Student: What is the target, and where does the antibody sit on it?

Tutor: It is a DUF302 domain-containing protein from the Microgenomates group. The site centers on its N-terminal helix, with nearby loops, strands and part of another helix. Every structure and effect here is a prediction; none comes from measurement.

Student: Here is the target sequence: MLSVGQMEAYVRKEFVPLLAQGFDTQPQDVAIFCDPTKYVSAQLRGLTVMLYADGKVMLSTAQGLTEAGNISELKKGIKELIEAKIRGLTQHQ

And here is the starting antibody Fv, numbered sequentially along each chain: VH: QVHLQQSGAELLRPGTSVKMSCKASGYTFTRYWIGWTKQRPGHGLEWIGDIYPGRGYINYNEKFKGKATLTADKSSSTAYMQFSSLTSEDSAIYYCARFGYDEEDGKVKDYWGQGTSVTVSS VL: DIILTQDELSNPVTSGESVSISCRSSKSLNFGFETSFLNWFLQRPGQSPQLLIYLVDDRASGVSDRFSGSGSGTDFTLEISRVKAEDVGVYYCQQGLELPLTFGGGTKLEIK

Folding the sequences together gives this model.
């Protein structure tokens, strides 16, 4: 079981920049939520990345949860979801 | 500013108990864990446990279960640690600590109390 | 419990030189997302501990770039370049992979 302090440190070091860079914005725009017995998450514009106390990493959208097995899968999944959201916003203008 | 102010030094007899405090200011007390650490001369640092005041969740190092009791008072933003059945092995400096981030640079910054010295005379 | 072992420094360090402090873990501290849950603390004489390095190699806020960390798995190193008088104290590694959180026994840095 990961400590909550370590989960939060990791989320801020690795997940926050992934989201901020993907949406071309600042790390301060990424919301951090801690459920100290379950997970720590980073959220931006409907996309949530969660690190669980058992070490699982989950990517959450309106469509549901998907697990990332490693950092490369996570980066790819985030990039694809951000690109899909940007296309959706552009189509509705 | 984040600040943790610990209660003063204690001189106690074996078999008694002690309750020490850690008063937090400068941040939202209920959003962060407060950890407690023991330091005896020659023994380095030893994690006792931590408490999440917002929900009352507590983790103990198994070595300190039954010895230490962690509590928190949300209304005064104060965490407490009580030791029972004191022995000379309990003579140490006890620290409370909280980790957080400096918003300007996005890096971790720790905040420690100044320590409470406990001496158990034989 | 995860046991962390730190070696003693053989000799006092000359001011201005570099020093390496080691930490070995009884169990891999690797997290499968390309880091290890290993932190470094400094306790100067008469002071509370302070965080220097978290997650192997990330400096805490306000910590000099003279401090750097490296390692993975079970073997970790803290490097201190251009050692100064204010670096005197005891350096502890700490693992955050599993409860109970555990510290190494400490490595005392003395100058001259």
């Amino acid at each position: 079981m990961l400590s909550v302090g370590q989960m939060e440190a990791y989320v801020r070091k690795e997940f926050v920049p992934l989201l901020a860079q993907g949406f071309d914005t600042q790390p301060q725009d990424v919301a951090i939520f801690c459920d100290p017995t379950k997970y720590v998450s980073a959220q931006l514009r409907g996309l949530t990345v969660m690190l669980y106390a058992d070490g699982k990493v989950m990517l959450s959208t309106a469509q549901g949860l998907t697990e990332a097995g490693n950092i490369s899968e996570l980066k790819k999944g985030i990039k694809e979801l951000i690109e899909a959201k940007i296309r959706g916003l552009t189509q509705h203008q | 500013q984040v600040h943790l102010q610990q209660s003063g030094a204690e001189l106690l007899r074996p078999g008694t108990s002690v309750k020490m405090s850690c008063k937090a200011s400068g941040y939202t007390f209920t959003r962060y864990w407060i950890g407690w650490t023991k330091q005896r001369p020659g023994h380095g640092l030893e994690w006792i446990g931590d408490i999440y005041p917002g929900r009352g969740y507590i983790n103990y190092n198994e070595k300190f279960k039954g010895k230490a009791t962690l509590t928190a008072d949300k209304s005064s933003s104060t965490a407490y640690m009580q030791f029972s059945s004191l022995t000379s092995e309990d003579s140490a400096i006890y620290y409370c600590a909280r980790f957080g981030y400096d918003e300007e640079d996005g890096k971790v910054k720790d905040y420690w109390g100044q320590g409470t010295s406990v001496t158990v005379s034989s | 419990d995860i046991i962390l072992t730190q070696d003693e420094l053989s000799n006092p360090v000359t001011s201005g030189e570099s020093v390496s402090i080691s930490c070995r873990s009884s169990k891999s501290l690797n997290f499968g997302f390309e880091t290890s849950f290993l932190n470094w603390f400094l306790q100067r004489p008469g002071q509370s501990p302070q965080l220097l390095i978290y997650l192997v190699d990330d400096r805490a806020s306000g910590v000099s770039d003279r401090f750097s960390g490296s390692g993975s798995g079970t073997d970790f190193t803290l490097e201190i370049s251009r050692v100064k008088a204010e670096d005197v104290g005891v350096y502890y590694c700490q693992q955050g992979l599993e409860l109970p959180l555990t510290f190494g026994g400490g490595t005392k840095l003395e100058i001259k």

The first round changes light-chain tyrosine 54 to arginine. What happens?

Tutor: This framework tyrosine rests against target Ala9, and the replacement is predicted to weaken binding greatly. No reliable pose emerges. A flexible, charged side chain probably covers alanine's methyl group less well than a ring does.

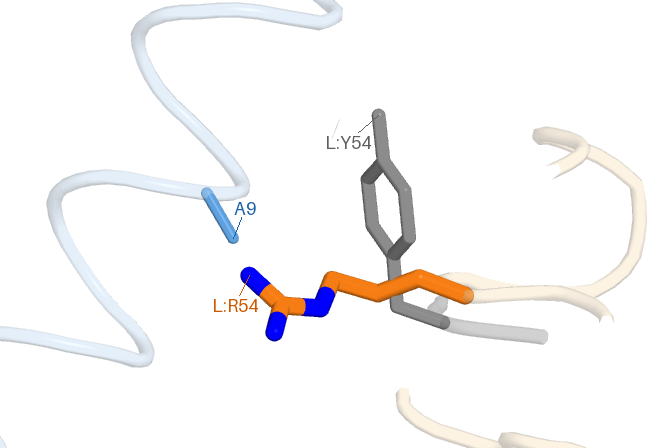
Light-chain tyrosine 54 to arginine beside target Ala9, with the old side chain gray, the new one orange and target residues blue. Each close-up shows one of several predicted models, with close polar atoms joined by dashes; only those that persist from model to model count as bonds in the text.

Student: And light-chain tyrosine 54 to glycine?

Tutor: The same contact with target Ala9 is at stake. The calculation strongly disfavors glycine and cannot place the antibody with confidence, perhaps because nothing is left to cover that alanine.

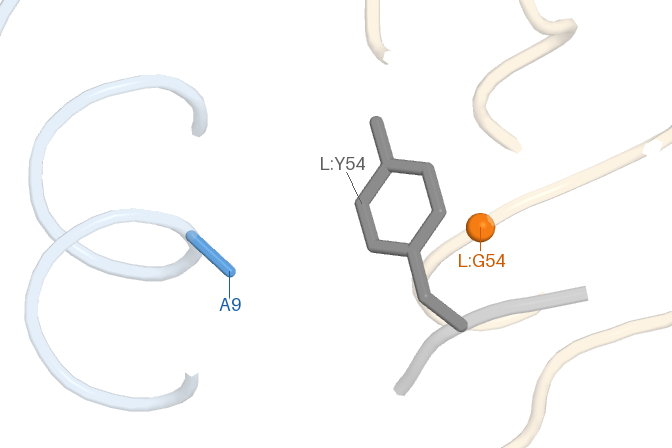
Light-chain tyrosine 54 to glycine, beside target Ala9.

Student: What about light-chain glutamate 34 to glycine?

Tutor: This CDR-L1 glutamate lies against target Ile71. The modelled interface improves, and the variant becomes the parent. The backbone of light-chain Gly34 hydrogen-bonds to target Tyr10, taking over from light-chain Phe33. Light-chain Gly32 gains a backbone-to-backbone hydrogen bond with target Ile71, and light-chain Phe31 reaches target Leu2 and Val57. Removing a charge from beside a hydrophobic residue plausibly lets the loop settle.

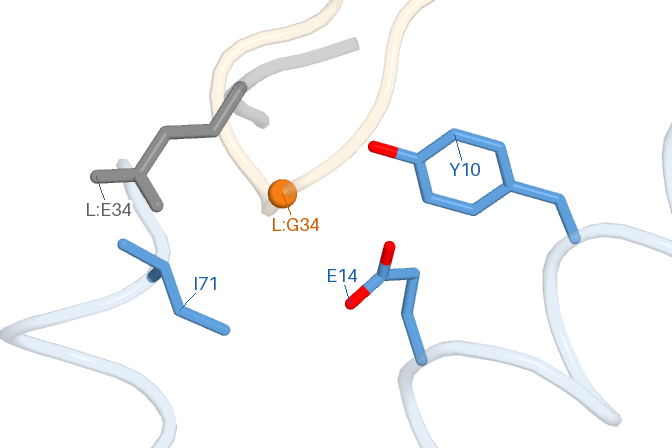
Light-chain glutamate 34 to glycine, with target Tyr10, Glu14 and Ile71.

Student: How does light-chain glycine 34 to threonine compare with that parent?

Tutor: Glycine supplies the backbone bond to target Tyr10. With threonine, the design is much less likely to bind, by the model, and has no dependable pose. Branching so close to the backbone may distort the loop.

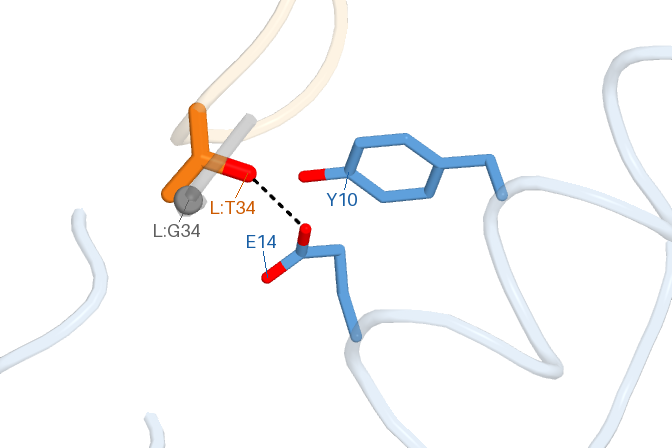
Light-chain glycine 34 to threonine, with target Tyr10 and Glu14.

Student: What does heavy-chain tryptophan 33 to tyrosine do?

Tutor: This CDR-H1 tryptophan hydrogen-bonds to the backbone of target Pro36. Predicted binding is about the same, so the parent stays. Tyrosine keeps that bond and touches target Val4 and Pro36, suggesting that either aromatic hydrogen-bond donor can serve.

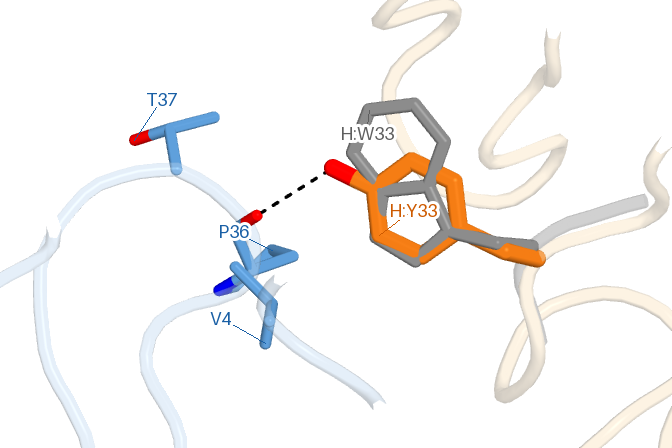
Heavy-chain tryptophan 33 to tyrosine, with target Val4, Pro36 and Thr37.

Student: And heavy-chain tyrosine 101 to isoleucine?

Tutor: In CDR-H3, this tyrosine lies along target Glu8 and Arg12. The modelled interface deteriorates sharply. Isoleucine touches target Glu8 and Ala9 but misses Arg12, probably lacking the reach to span that helical turn. The light chain also rearranges: its Phe33 regains the bond to target Tyr10 but leaves target Phe15, its Phe31 leaves target Val57, and its Gly32 loses the bond to target Ile71.

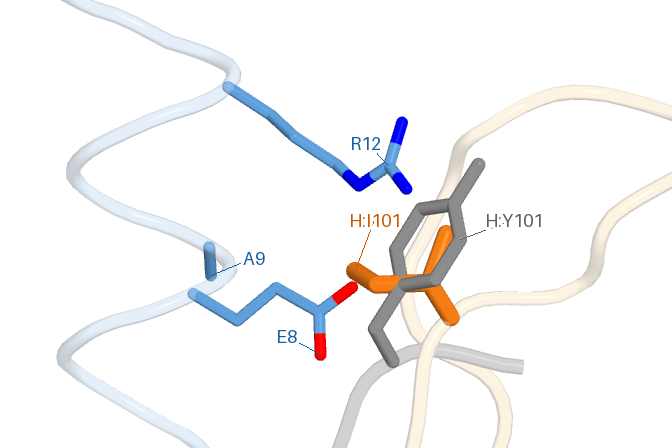
Heavy-chain tyrosine 101 to isoleucine, with target Glu8, Ala9 and Arg12.

Student: How does light-chain phenylalanine 37 to isoleucine fare?

Tutor: This CDR-L1 ring contacts target Leu2, Gln6 and Tyr10. Isoleucine is heavily disfavored by the calculation, leaving the docking uncertain. Being hydrophobic seems insufficient here without the ring's broad, flat surface.

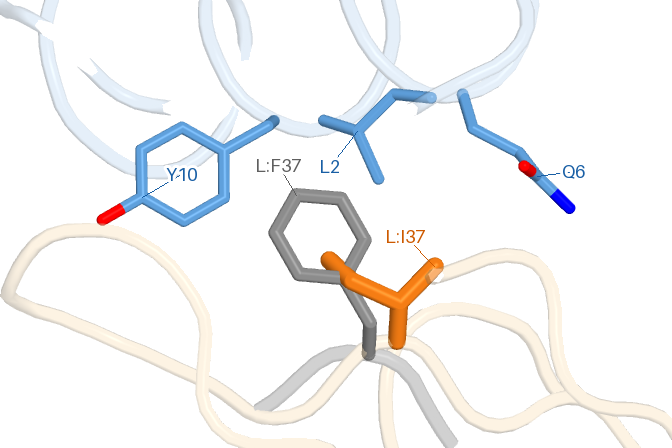
Light-chain phenylalanine 37 to isoleucine, with target Leu2, Gln6 and Tyr10.

Student: What about light-chain phenylalanine 33 to methionine?

Tutor: The phenylalanine nestles among target Tyr10, Phe15, Val57, Ala68, Gly69, Asn70 and Leu74. Methionine is predicted to weaken binding severely, and no convincing complex forms. A slender, flexible chain presumably fills this largely nonpolar pocket less well than a rigid ring.

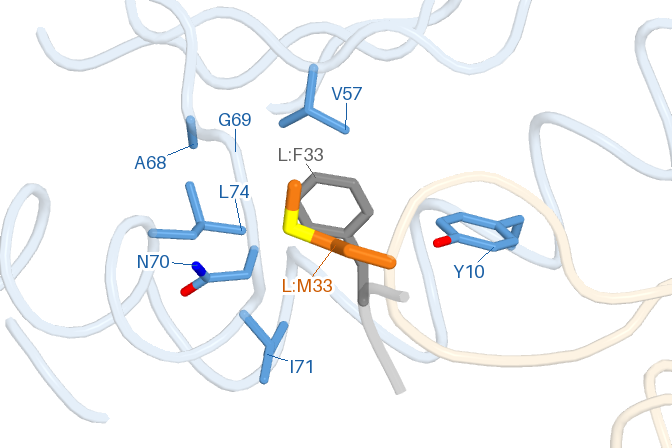
Light-chain phenylalanine 33 to methionine, with target Tyr10, Val57, Ala68 to Ile71, and Leu74.

Student: And light-chain glycine 34 to arginine?

Tutor: The parent's contact here is the backbone bond to target Tyr10. By the model, arginine makes binding far less likely. Its placement is unresolved, but a charged group may be a poor neighbor for target Ile71.

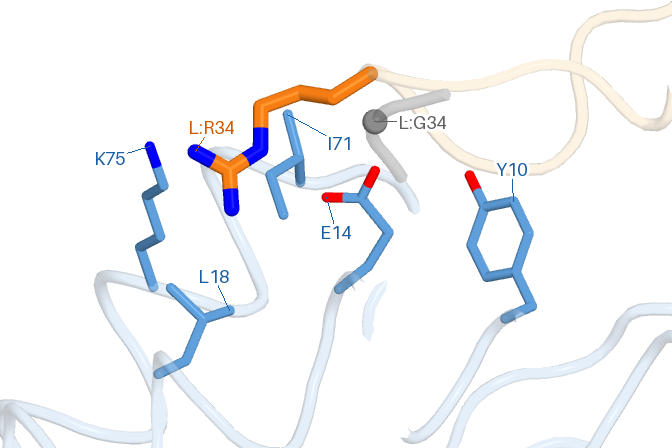
Light-chain glycine 34 to arginine, overlaid on the parent's pose, with target Tyr10, Glu14, Leu18, Ile71 and Lys75.

Student: What happens with light-chain leucine 55 to aspartate?

Tutor: This CDR-L2 leucine touches target Ala9, Tyr10 and Lys13, and its backbone hydrogen-bonds to that lysine. The calculation strongly disfavors aspartate and finds no trustworthy pose. Losing nonpolar contact probably costs more than any attraction to the lysine repays.

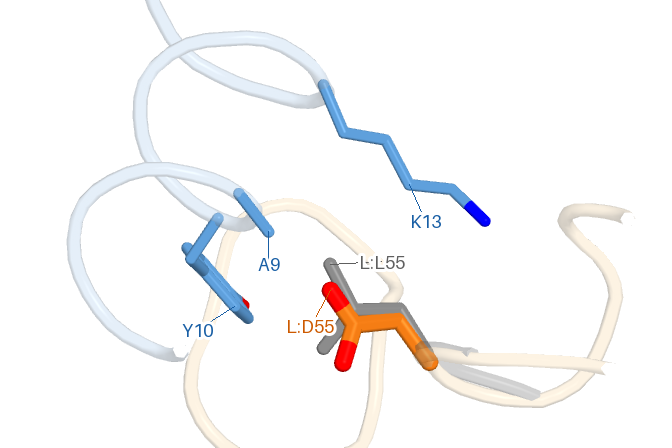
Light-chain leucine 55 to aspartate, overlaid on the parent's pose, with target Ala9, Tyr10 and Lys13.

Student: And light-chain leucine 55 to valine?

Tutor: Compared with leucine against target Ala9, Tyr10 and Lys13, valine is predicted to weaken binding greatly. The complex is poorly defined. Although still hydrophobic, valine is shorter and branches earlier, so it may not reach the helix.

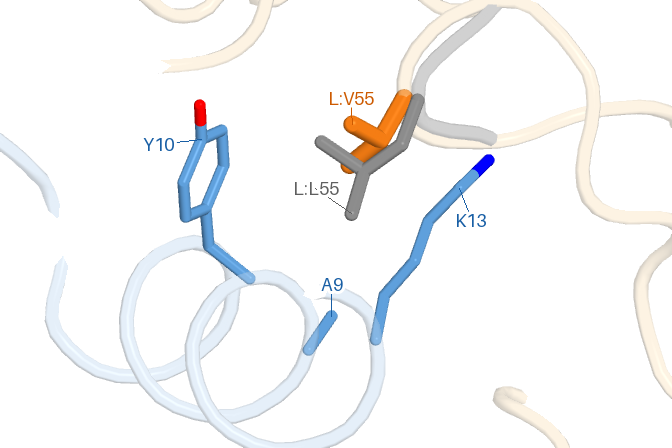
Light-chain leucine 55 to valine, overlaid on the parent's pose, with target Ala9, Tyr10 and Lys13.

Student: What about light-chain glycine 96 to histidine?

Tutor: This CDR-L3 glycine only grazes target Leu2 and Gln6. The modelled interface deteriorates badly, with no credible arrangement. Such faint contacts do not explain that, though there may be no room for a ring.

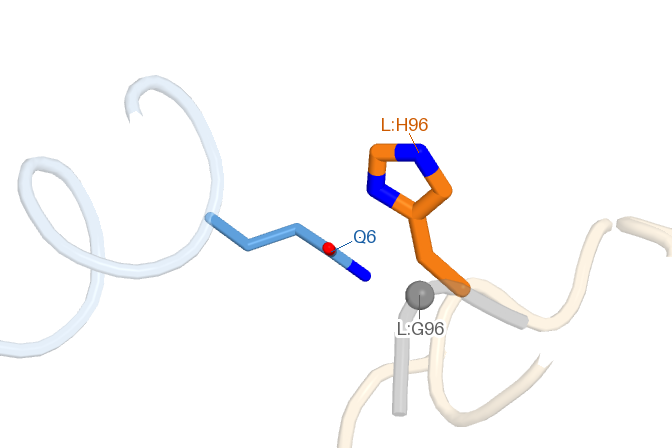
Light-chain glycine 96 to histidine, beside target Gln6.

Student: How does light-chain leucine 55 to methionine turn out?

Tutor: Again the leucine's contacts are target Ala9, Tyr10 and Lys13. Methionine is strongly disfavored by the calculation and gives no settled pose. With aspartate and valine, this suggests that leucine's particular shape matters as well as its hydrophobicity.

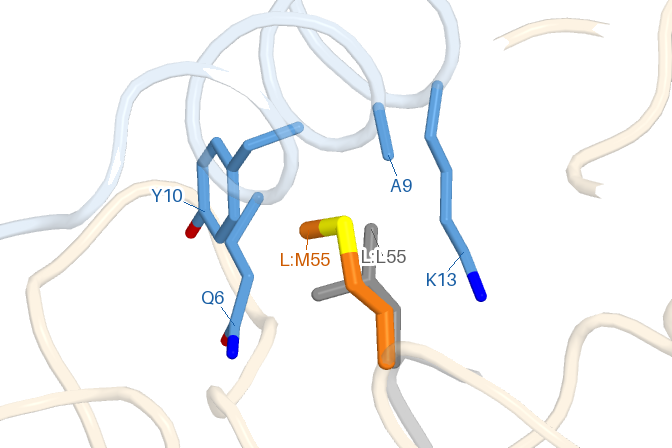
Light-chain leucine 55 to methionine, overlaid on the parent's pose, with target Gln6, Ala9, Tyr10 and Lys13.

Student: And light-chain leucine 101 to serine?

Tutor: This CDR-L3 leucine has no consistent contact with the target. Predicted binding is essentially unchanged, and the parent is kept. Serine makes no lasting contact either, which probably explains the indifference.

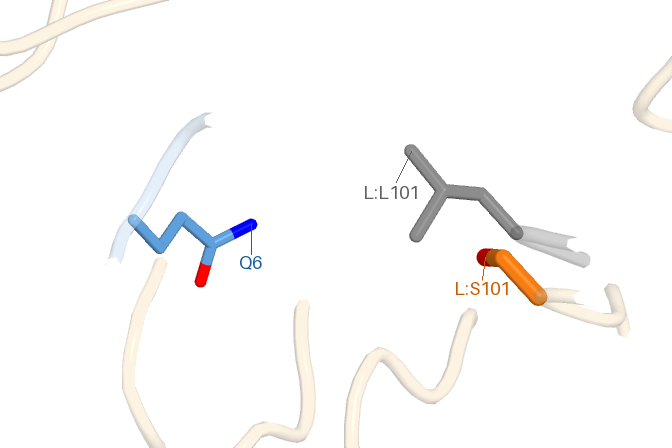
Light-chain leucine 101 to serine, with target Gln6.

Student: What does light-chain phenylalanine 33 to glutamine do?

Tutor: The ring occupies the target pocket that includes Tyr10, Phe15, Val57 and Leu74. The variant is far less likely to bind, by the model, and cannot be positioned reliably. A polar amide is presumably costly to bury there, and like methionine it lacks the ring.

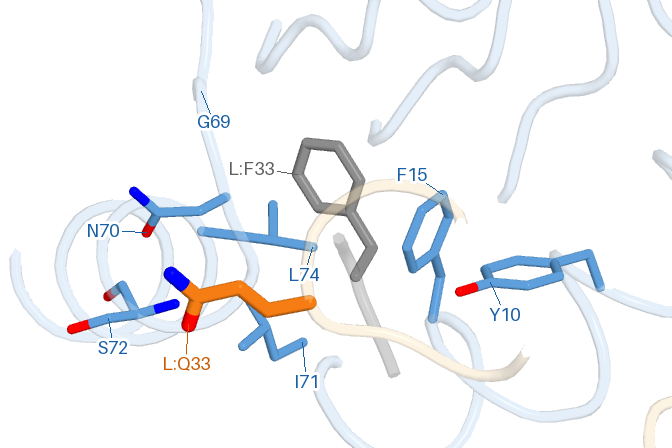
Light-chain phenylalanine 33 to glutamine, overlaid on the parent's pose, with target Tyr10, Phe15, Gly69 to Ser72, and Leu74.

Student: What about light-chain tyrosine 54 to arginine, now in the parent carrying light-chain Gly34?

Tutor: The tyrosine still covers target Ala9. Once more arginine is predicted to weaken binding greatly, without a clear pose. The altered CDR-L1 apparently does not make this ring dispensable.

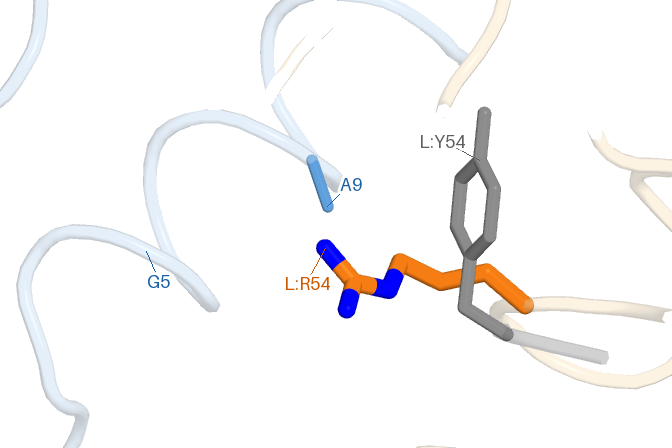
Light-chain tyrosine 54 to arginine, with target Gly5 and Ala9.

Student: And light-chain glycine 32 to tyrosine?

Tutor: This glycine's backbone hydrogen-bonds to the backbone of target Ile71. The modelled interface deteriorates steeply, and the new contacts are uncertain. Such a close approach may leave no space for tyrosine, or depend on backbone angles that suit glycine.

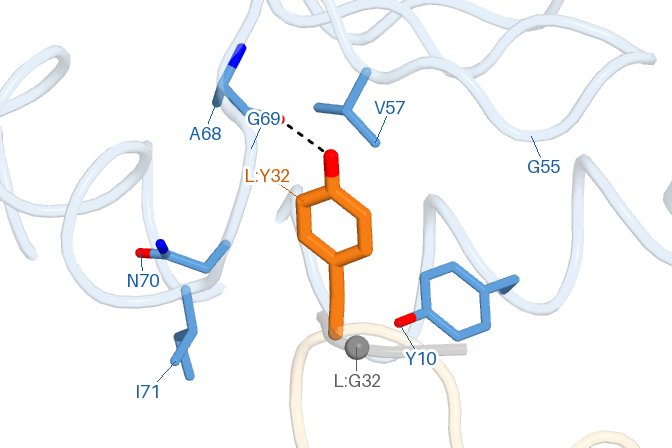
Light-chain glycine 32 to tyrosine, with target Tyr10, Gly55, Val57 and Ala68 to Ile71.

Student: How does light-chain glycine 34 to phenylalanine fare?

Tutor: Glycine offers its backbone bond to target Tyr10. Phenylalanine is favored by the calculation, and this variant becomes the parent. The ring rests on target Ile71 and the pose shifts. Heavy-chain Trp33 gains contact with target Met1 and Leu2, plus a hydrogen bond to that methionine's backbone, while light-chain Phe31 leaves target Leu2, Tyr10 and Val57. A nonpolar ring plausibly suits target Ile71 better than glutamate, threonine or arginine, whereas glycine may simply avoid a mismatch. The shifted pose may also contribute.

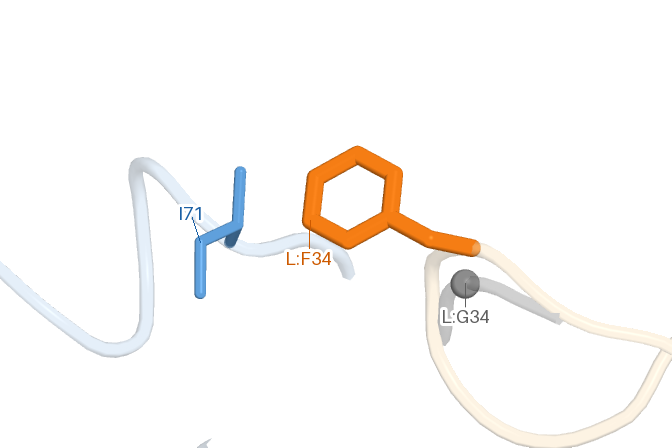
Light-chain glycine 34 to phenylalanine beside target Ile71, with the earlier binder overlaid on the variant's pose.

Student: Which design is best overall?

Tutor: That one, whose only net replacement is light-chain glutamate 34 to phenylalanine. By the model it is far more likely to bind than the start, although its interface is predicted with only moderate confidence.

Its sequence is: VH: QVHLQQSGAELLRPGTSVKMSCKASGYTFTRYWIGWTKQRPGHGLEWIGDIYPGRGYINYNEKFKGKATLTADKSSSTAYMQFSSLTSEDSAIYYCARFGYDEEDGKVKDYWGQGTSVTVSS VL: DIILTQDELSNPVTSGESVSISCRSSKSLNFGFFTSFLNWFLQRPGQSPQLLIYLVDDRASGVSDRFSGSGSGTDFTLEISRVKAEDVGVYYCQQGLELPLTFGGGTKLEIK

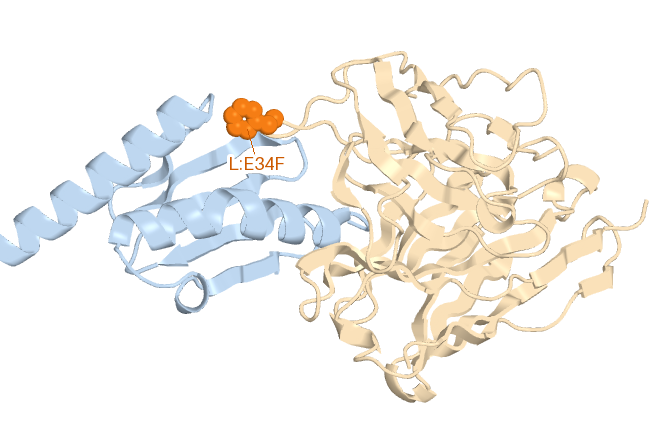
The whole final complex, with the target pale blue, the binder pale orange and light-chain Phe34 as orange spheres.

Student: So what does this target want from a binder?

Tutor: The predictions favor an aromatic CDR-L1: light-chain Phe33 in the pocket by target Val57 and Leu74, light-chain Phe34 on target Ile71, and light-chain Phe37 against the N-terminal helix. Along that helix they also favor the rings of light-chain Tyr54 and heavy-chain Tyr101, and the specific shape of light-chain Leu55. Heavy-chain position 33 appears to suit an aromatic hydrogen-bond donor near target Pro36.

Polar contacts complete the final model, though no round tests them: light-chain Asn39 hydrogen-bonds to target Gln6, and salt bridges join light-chain Asp58 to target Lys13 and heavy-chain Glu103 to target Arg12. The tolerance for heavy-chain Tyr33 and light-chain Ser101 may not carry over, since both positions touch target Leu2 in the shifted pose.

The predictions argue against trading the tested rings for nonaromatic side chains, reshaping light-chain Leu55, adding bulk at light-chain Gly32 or Gly96, and placing charged or polar side chains at light-chain position 34.